# Minibinder swaps against a Streptomyces aurantiacus cupin type-1 domain-containing protein

Target: MGDVVNGKVPTEGVRALVLKRWAAGNEYDELDLSGLPSPERFESTPWVPVDCMQTKLIGQTDDGVGFGLDQFAPQSEEKSYMHIHPHGDRVCTAIRGRGTFFALKDGQLIKRDVRPGDVVVFPRNVPHAFWGSRSESLMLHVVLNPLVAFDHPEHTVKSPEGERALREAGLID

Starting binder: MKFTRSEYRQIIANILATLAYVASGLSGIDEDDVRERFELLREALGDDDDDPLEDDAPPIRARIDEDGRIEIIRD

All structures and effects below were computed by comparing predicted complexes, and none was measured.

## R74E

Judged against the starting binder, R74E conferred no real change in predicted binding. Neither side chain at this loop position held a steady contact with the target. Binder K2 lost its salt bridge to target E43, and binder Q10 its hydrogen bond to the target G117 backbone, at little apparent cost. The starting binder remained the parent.

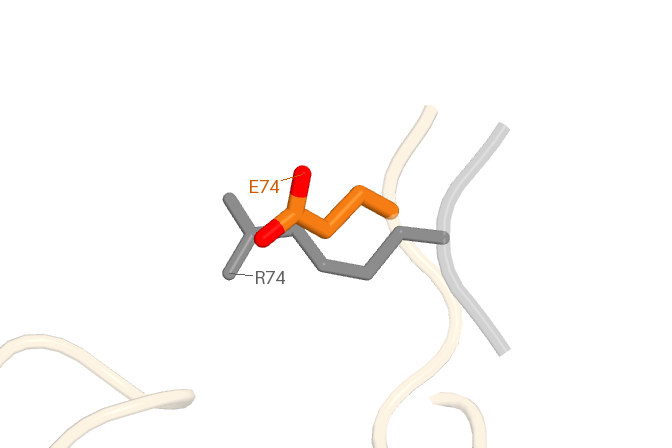
R74E, with no target residue close enough to draw; close-ups show old side chains gray, new ones orange and target residues blue. Throughout, dashed lines are the polar contacts of just the one model drawn; the discussion ignores those that don't recur across predictions.

## Y8W/V22D/L53K/R61Y

In models of the complex, the Y8W/V22D/L53K/R61Y mutant bound far less favorably than the parent and was dropped. It could not be placed reliably on the target. In the parent, binder Y8 hydrogen-bonded to the target P37 backbone and lay against P39 and F42. Binder L53 also covered target P39, binder R61 paired with target E30, and binder V22 grazed target N145. Losing the tyrosine hydroxyl or charging a nonpolar contact could have hurt, but no swap was isolated.

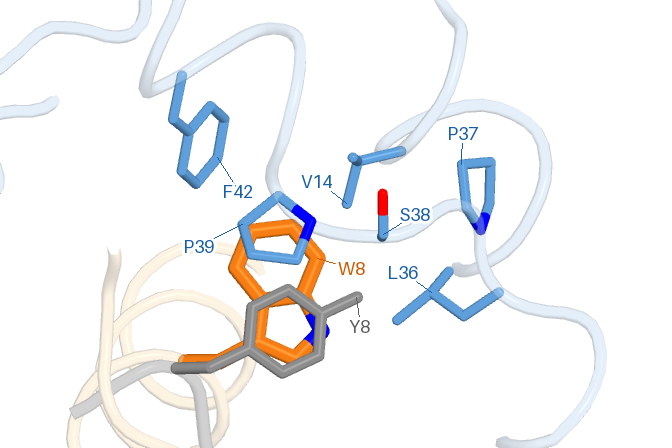
Y8W near target L36, P37, S38, P39 and F42.

## D33E/F38Y/E66S/I70V

The call for D33E/F38Y/E66S/I70V was that predicted binding went up, making it the new parent. On binder helix 2, Y38 kept the phenylalanine's contacts with target T93 and V119 and also reached G117, while neighboring binder R35 gained a hydrogen bond to the target V119 backbone. Binder S66 settled against target Y28, which the glutamate had only brushed. Binder V70 lost the isoleucine's contact with target L31, and position 33 had no steady partner either way. Fuller coverage around target V119 may have helped, though the credit belongs to the set.

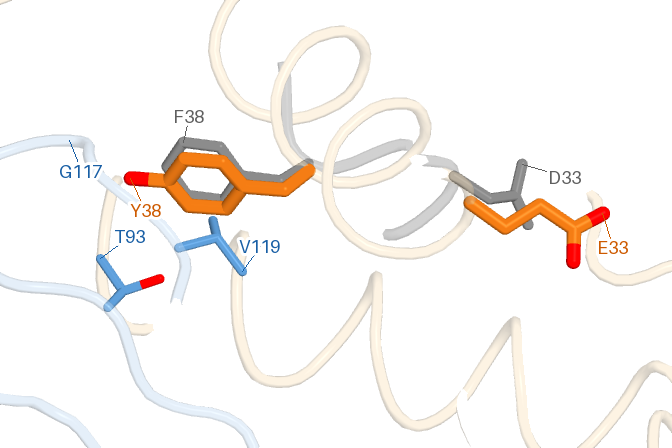
F38Y and D33E, with target T93, G117 and V119.

## L19W/D55M/R63K/D67E

Introducing L19W/D55M/R63K/D67E gave looser predicted binding, so the parent stayed. On binder helix 1, the leucine had rested on target L19 and F67; tryptophan kept the former but exchanged F67 for D29 and L31, perhaps because it was too bulky for the original spot. Binder K63 gave up the arginine's salt bridge to target E30 and lay against Y28. Binder M55 gained packing on target E40, and binder E67 lost a faint contact with target Y28. The decline could not be pinned on one swap.

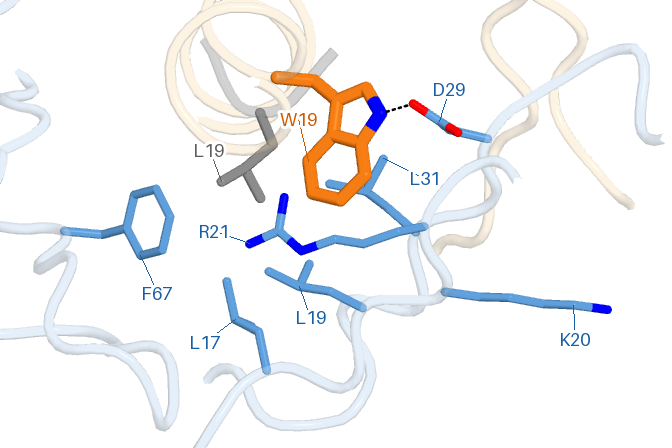
L19W among target L17, L19, D29, L31 and F67.

## T18V

When the binder took on T18V, its predicted engagement was enhanced, and the swap was carried forward. Both side chains sat on binder helix 1 against target V91 and V143. Valine has nearly threonine's shape, with a methyl replacing the hydroxyl, so the gain probably came from removing a polar group from a greasy patch. Binder L16 also picked up a contact with target L36.

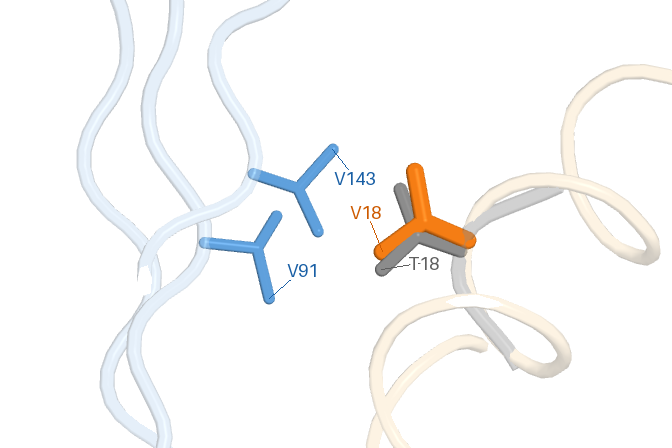
T18V against target V91 and V143.

## R35Q/D55N

Judged against the parent, R35Q/D55N conferred improved predicted binding and took its place. Binder R35 had sat close to the like charge of target R112. The neutral glutamine hydrogen-bonded to the backbone of target G117 and V119 and packed against V119. In a binder loop, D55 had only skimmed target E40, whereas N55 rested on E40 and E43. Each swap plausibly relieved a charge repulsion, but their shares were not separated.

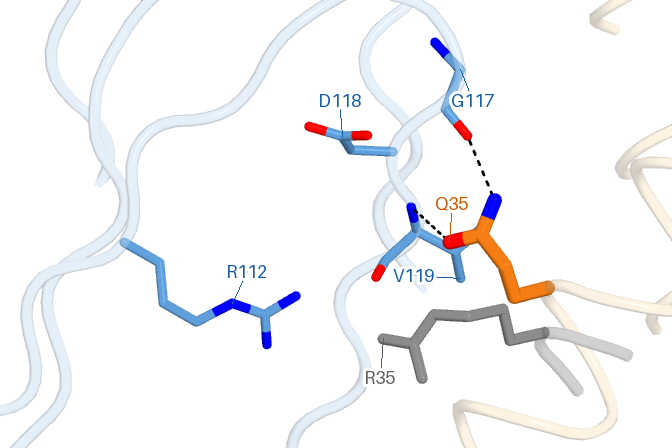
R35Q beside target R112, G117, D118 and V119.

## L53V

In the modelled complex, the L53V mutant bound far less favorably than the parent and was discarded. The shorter loop side chain still touched target P39, so that contact alone did not explain the drop. Binder helix 1 changed partners, however: E7 lost its packing on target I95, I12 lost target P37, and L16 gained target L33.

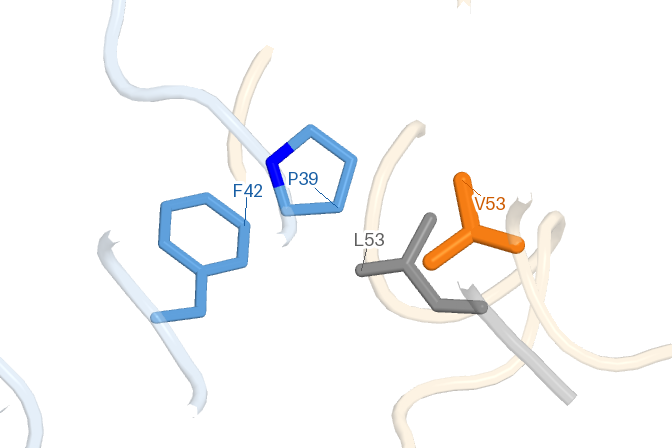
L53V with target P39 and F42.

## L53Y

For L53Y, the call was predicted binding sharply down, leaving the parent in place. Tyrosine also stayed on target P39, and the same helix 1 changes recurred, with binder I11 losing target L69 as well. A new hydrogen bond from binder N55 to target E40 and a salt bridge from binder R61 to target E30 did not compensate. Since a smaller and a larger residue both fared badly, leucine's particular fit may have helped seat helix 1.

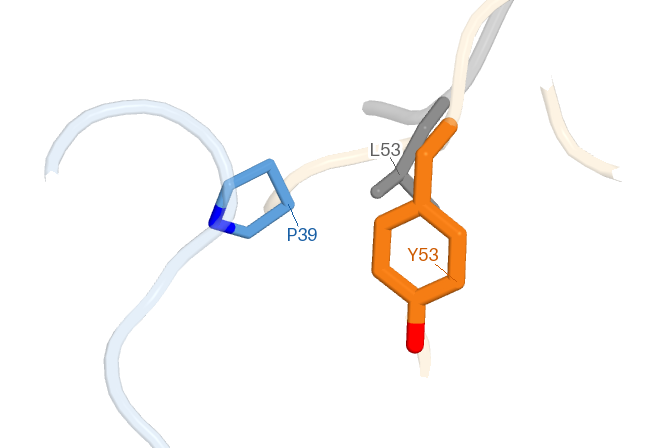
L53Y at target P39, with the old binder laid onto the new pose.

## F3L/Y8R/E31P/I64D

With F3L/Y8R/E31P/I64D introduced, predicted binding was much looser, and the mutant was set aside. No dependable complex emerged. In the parent, binder F3 contacted target F42, E43, K56, L69 and M139, with binder Y8 also on F42. Binder E31 formed a salt bridge to target R112 and a hydrogen bond to the V121 backbone, and binder I64 lay along target L31. The swaps removed aromatic rings, put proline in a helix and charged a nonpolar strand position, any of which might have been responsible.

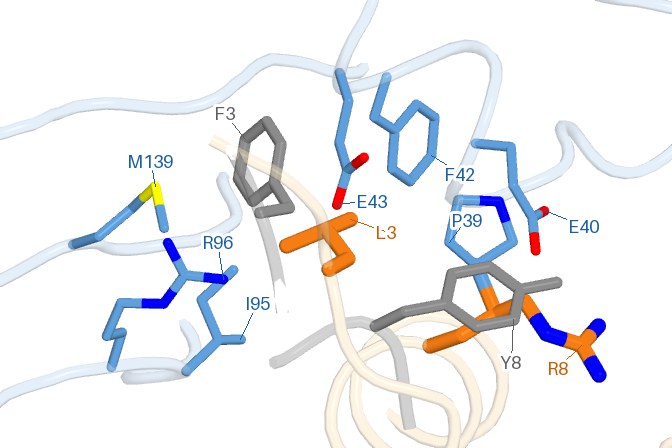
F3L and Y8R, with target P39, F42, E43, I95, R96 and M139.

## E7R/L16D/Y38L/A62L

Taking on E7R/L16D/Y38L/A62L severely impaired the binder's predicted engagement, and the parent was retained. The mutant's position on the target was uncertain. Binder E7 had paired with target R96, which arginine would be expected to repel, and binder L16 had covered target L36, a poor partner for aspartate. The swaps also removed binder Y38's ring from target T93 and V119 and enlarged binder A62, which had been just within reach of target L33 and L36. Their separate effects remained unknown.

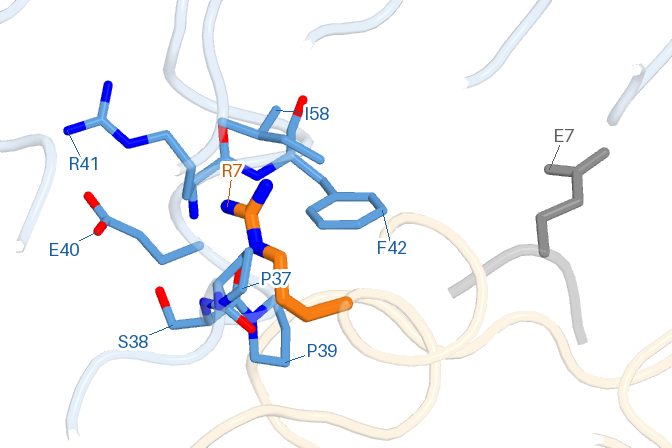
E7R near target P37 through F42 and I58, with the mutant laid onto the parent's pose.

## K2R/L16I/E31D/L53W

Judged against the parent, K2R/L16I/E31D/L53W conferred greatly diminished predicted binding and was not kept. It yielded no trustworthy binding geometry. Binder K2 had touched target E43, and binder L16 target L36; both swaps there were chemically mild. Aspartate might have been too short to reproduce binder E31's contacts with target R112 and V121. L53W was another suspect, given the earlier single swaps beside target P39.

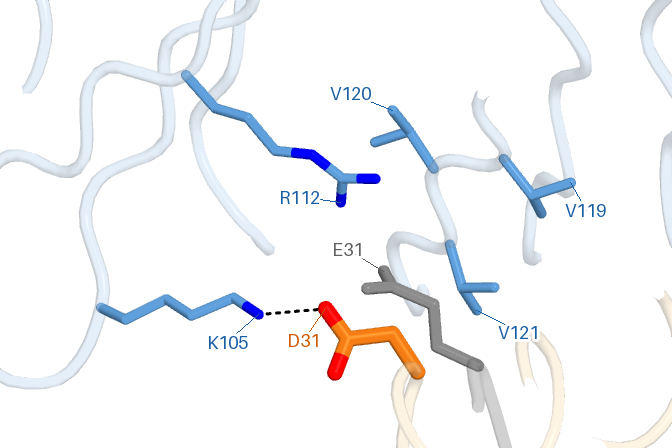
E31D with target K105, R112, V119, V120 and V121.

## R63K

In the computed complex, the R63K mutant bound about as favorably as the parent, which was kept. On binder strand 1, arginine's salt bridge to target E30 gave way to simple packing by lysine. That bridge therefore seemed dispensable, at least while the positive charge remained.

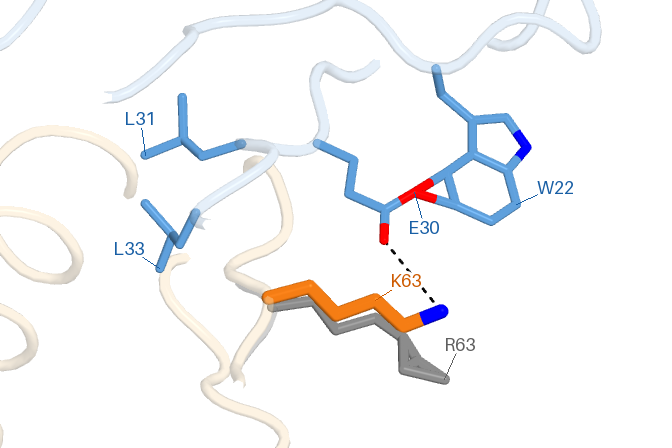
R63K with target W22, E30, L31 and L33.

## F3Y

The call on F3Y was that predicted binding went down, and phenylalanine stayed. Near the binder's N terminus, tyrosine kept contact with target F42, L69 and M139 and hydrogen-bonded to K56. It lost both the packing and the backbone hydrogen bond with target E43. Accommodating the hydroxyl may have shifted the residue, costing more than the new bond returned.

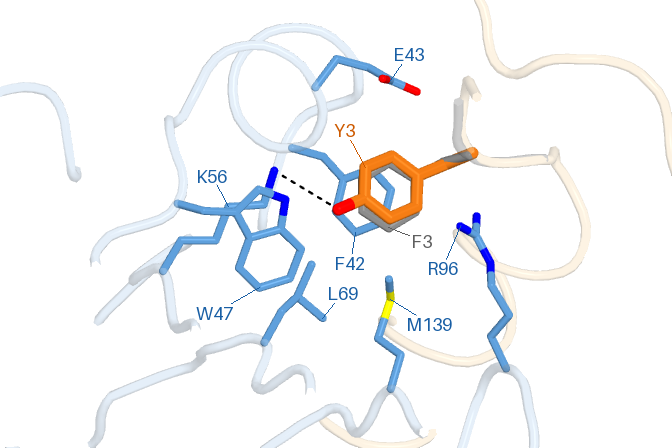
F3Y among target F42, E43, K56, L69 and M139.

## Y8Q/I11V/V18L/S24E

Introducing Y8Q/I11V/V18L/S24E, all on binder helix 1, loosened predicted binding, and the parent stood. Binder Q8 retained target F42 but lost P39 and the hydrogen bond to the P37 backbone. Binder V11 kept target F42 and H141 but no longer reached L69 or I95. Binder L18 still met target V91 and V143, and position 24 had no lasting contact before or after. Thinner packing at positions 8 and 11 was a plausible, unisolated cause.

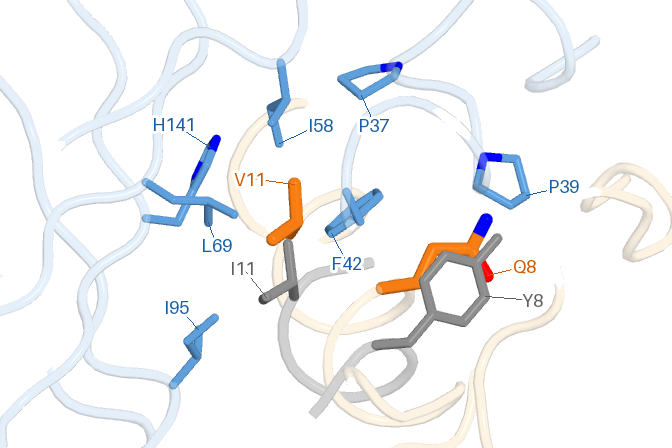
I11V and Y8Q, with target P37, P39, F42, L69, I95 and H141.

## R42S/E54Q/R63K/I64L

Once the binder took on R42S/E54Q/R63K/I64L, its predicted engagement was impaired, so the parent remained. Binder L64 kept packing on target L31 and added W22, but its backbone hydrogen bonding moved from L31 to D29, while binder A62 bonded to L31 instead. Binder K63 lost the salt bridge to target E30, and binder R61 formed one. Binder S42 lost a marginal contact with target G117, and position 54 still only grazed target P39. As R63K alone was neutral, the shifted strand pairing may have mattered more.

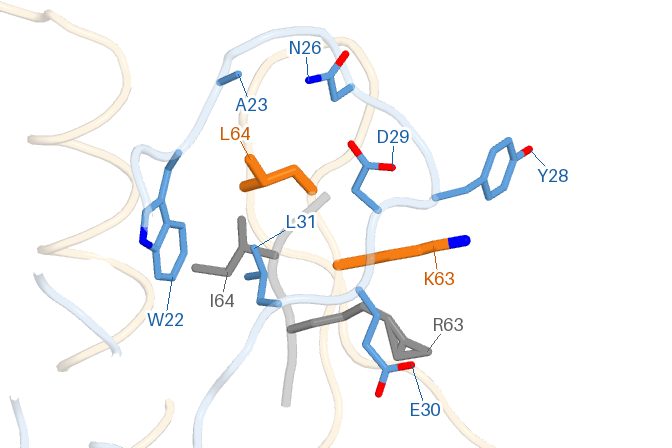
I64L and R63K along target W22, Y28, D29, E30 and L31.

## E31D/P59F/R63P/I64L

Judged against the parent, E31D/P59F/R63P/I64L conferred much weaker predicted binding and was dropped. No convincing arrangement was found. Binder P59 had rested on target S38, binder R63 had paired with target E30, and binder I64 had backbone hydrogen bonding with target L31. Proline could have distorted that strand, and shortening binder E31 could have broken its link to target R112. Neither was tested alone.

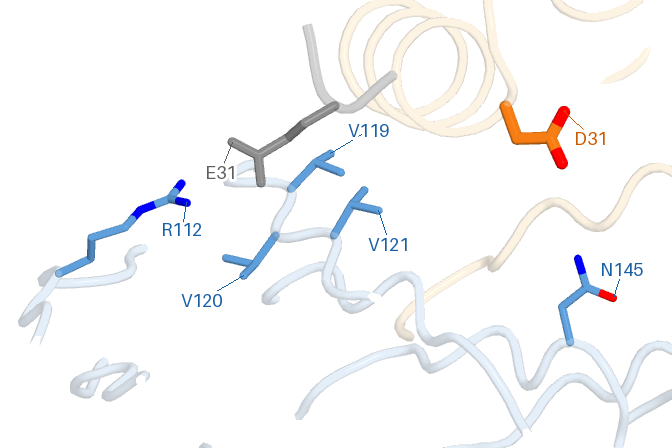
E31D near target R112, V119, V120 and V121, with the mutant laid onto the parent's pose.

## The resulting binder

The best design combined D33E/F38Y/E66S/I70V, T18V and R35Q/D55N. Its modelled interface was confident, and its predicted binding was far better than the starting binder's.

Final binder: MKFTRSEYRQIIANILAVLAYVASGLSGIDEDEVQERYELLREALGDDDDDPLENDAPPIRARIDSDGRVEIIRD

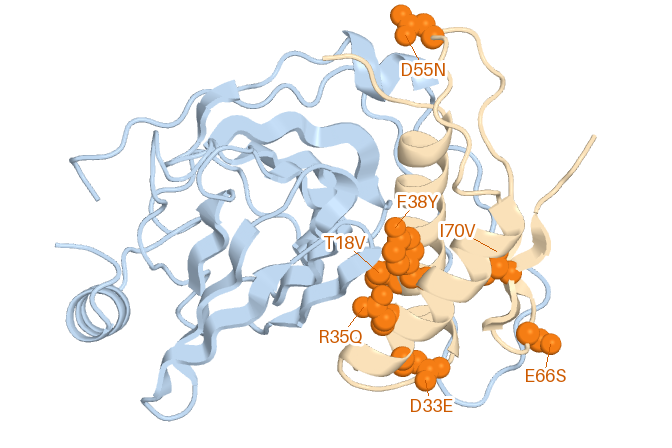
The whole final complex, with the target pale blue, the binder pale orange and side chains that differ from the start as orange spheres.

## What the target wants

The predictions favored a largely nonpolar face on binder helix 1: I11, I15, V18 and L19 across target F42, F67, L69, V91, I95 and V143, with binder N14 hydrogen-bonding to target T93 and H141. Single swaps gave the firmest evidence, preferring valine to threonine at binder position 18, phenylalanine to tyrosine at 3, and leucine to valine or tyrosine at 53.

Less directly, the models favored binder Y8 on target P37 to F42, binder Y38 and Q35 around target G117 and V119, and binder I64 paired with target L31. Binder E7 and E31 supplied acidic partners for target R96 and R112, while positions 63 and 74 tolerated the single swaps tried.

The predictions argued against polar groups on the target's valine patch, resizing binder L53 and, more tentatively, disturbing the strand pairing or placing like charges beside target R112, E40 and E43.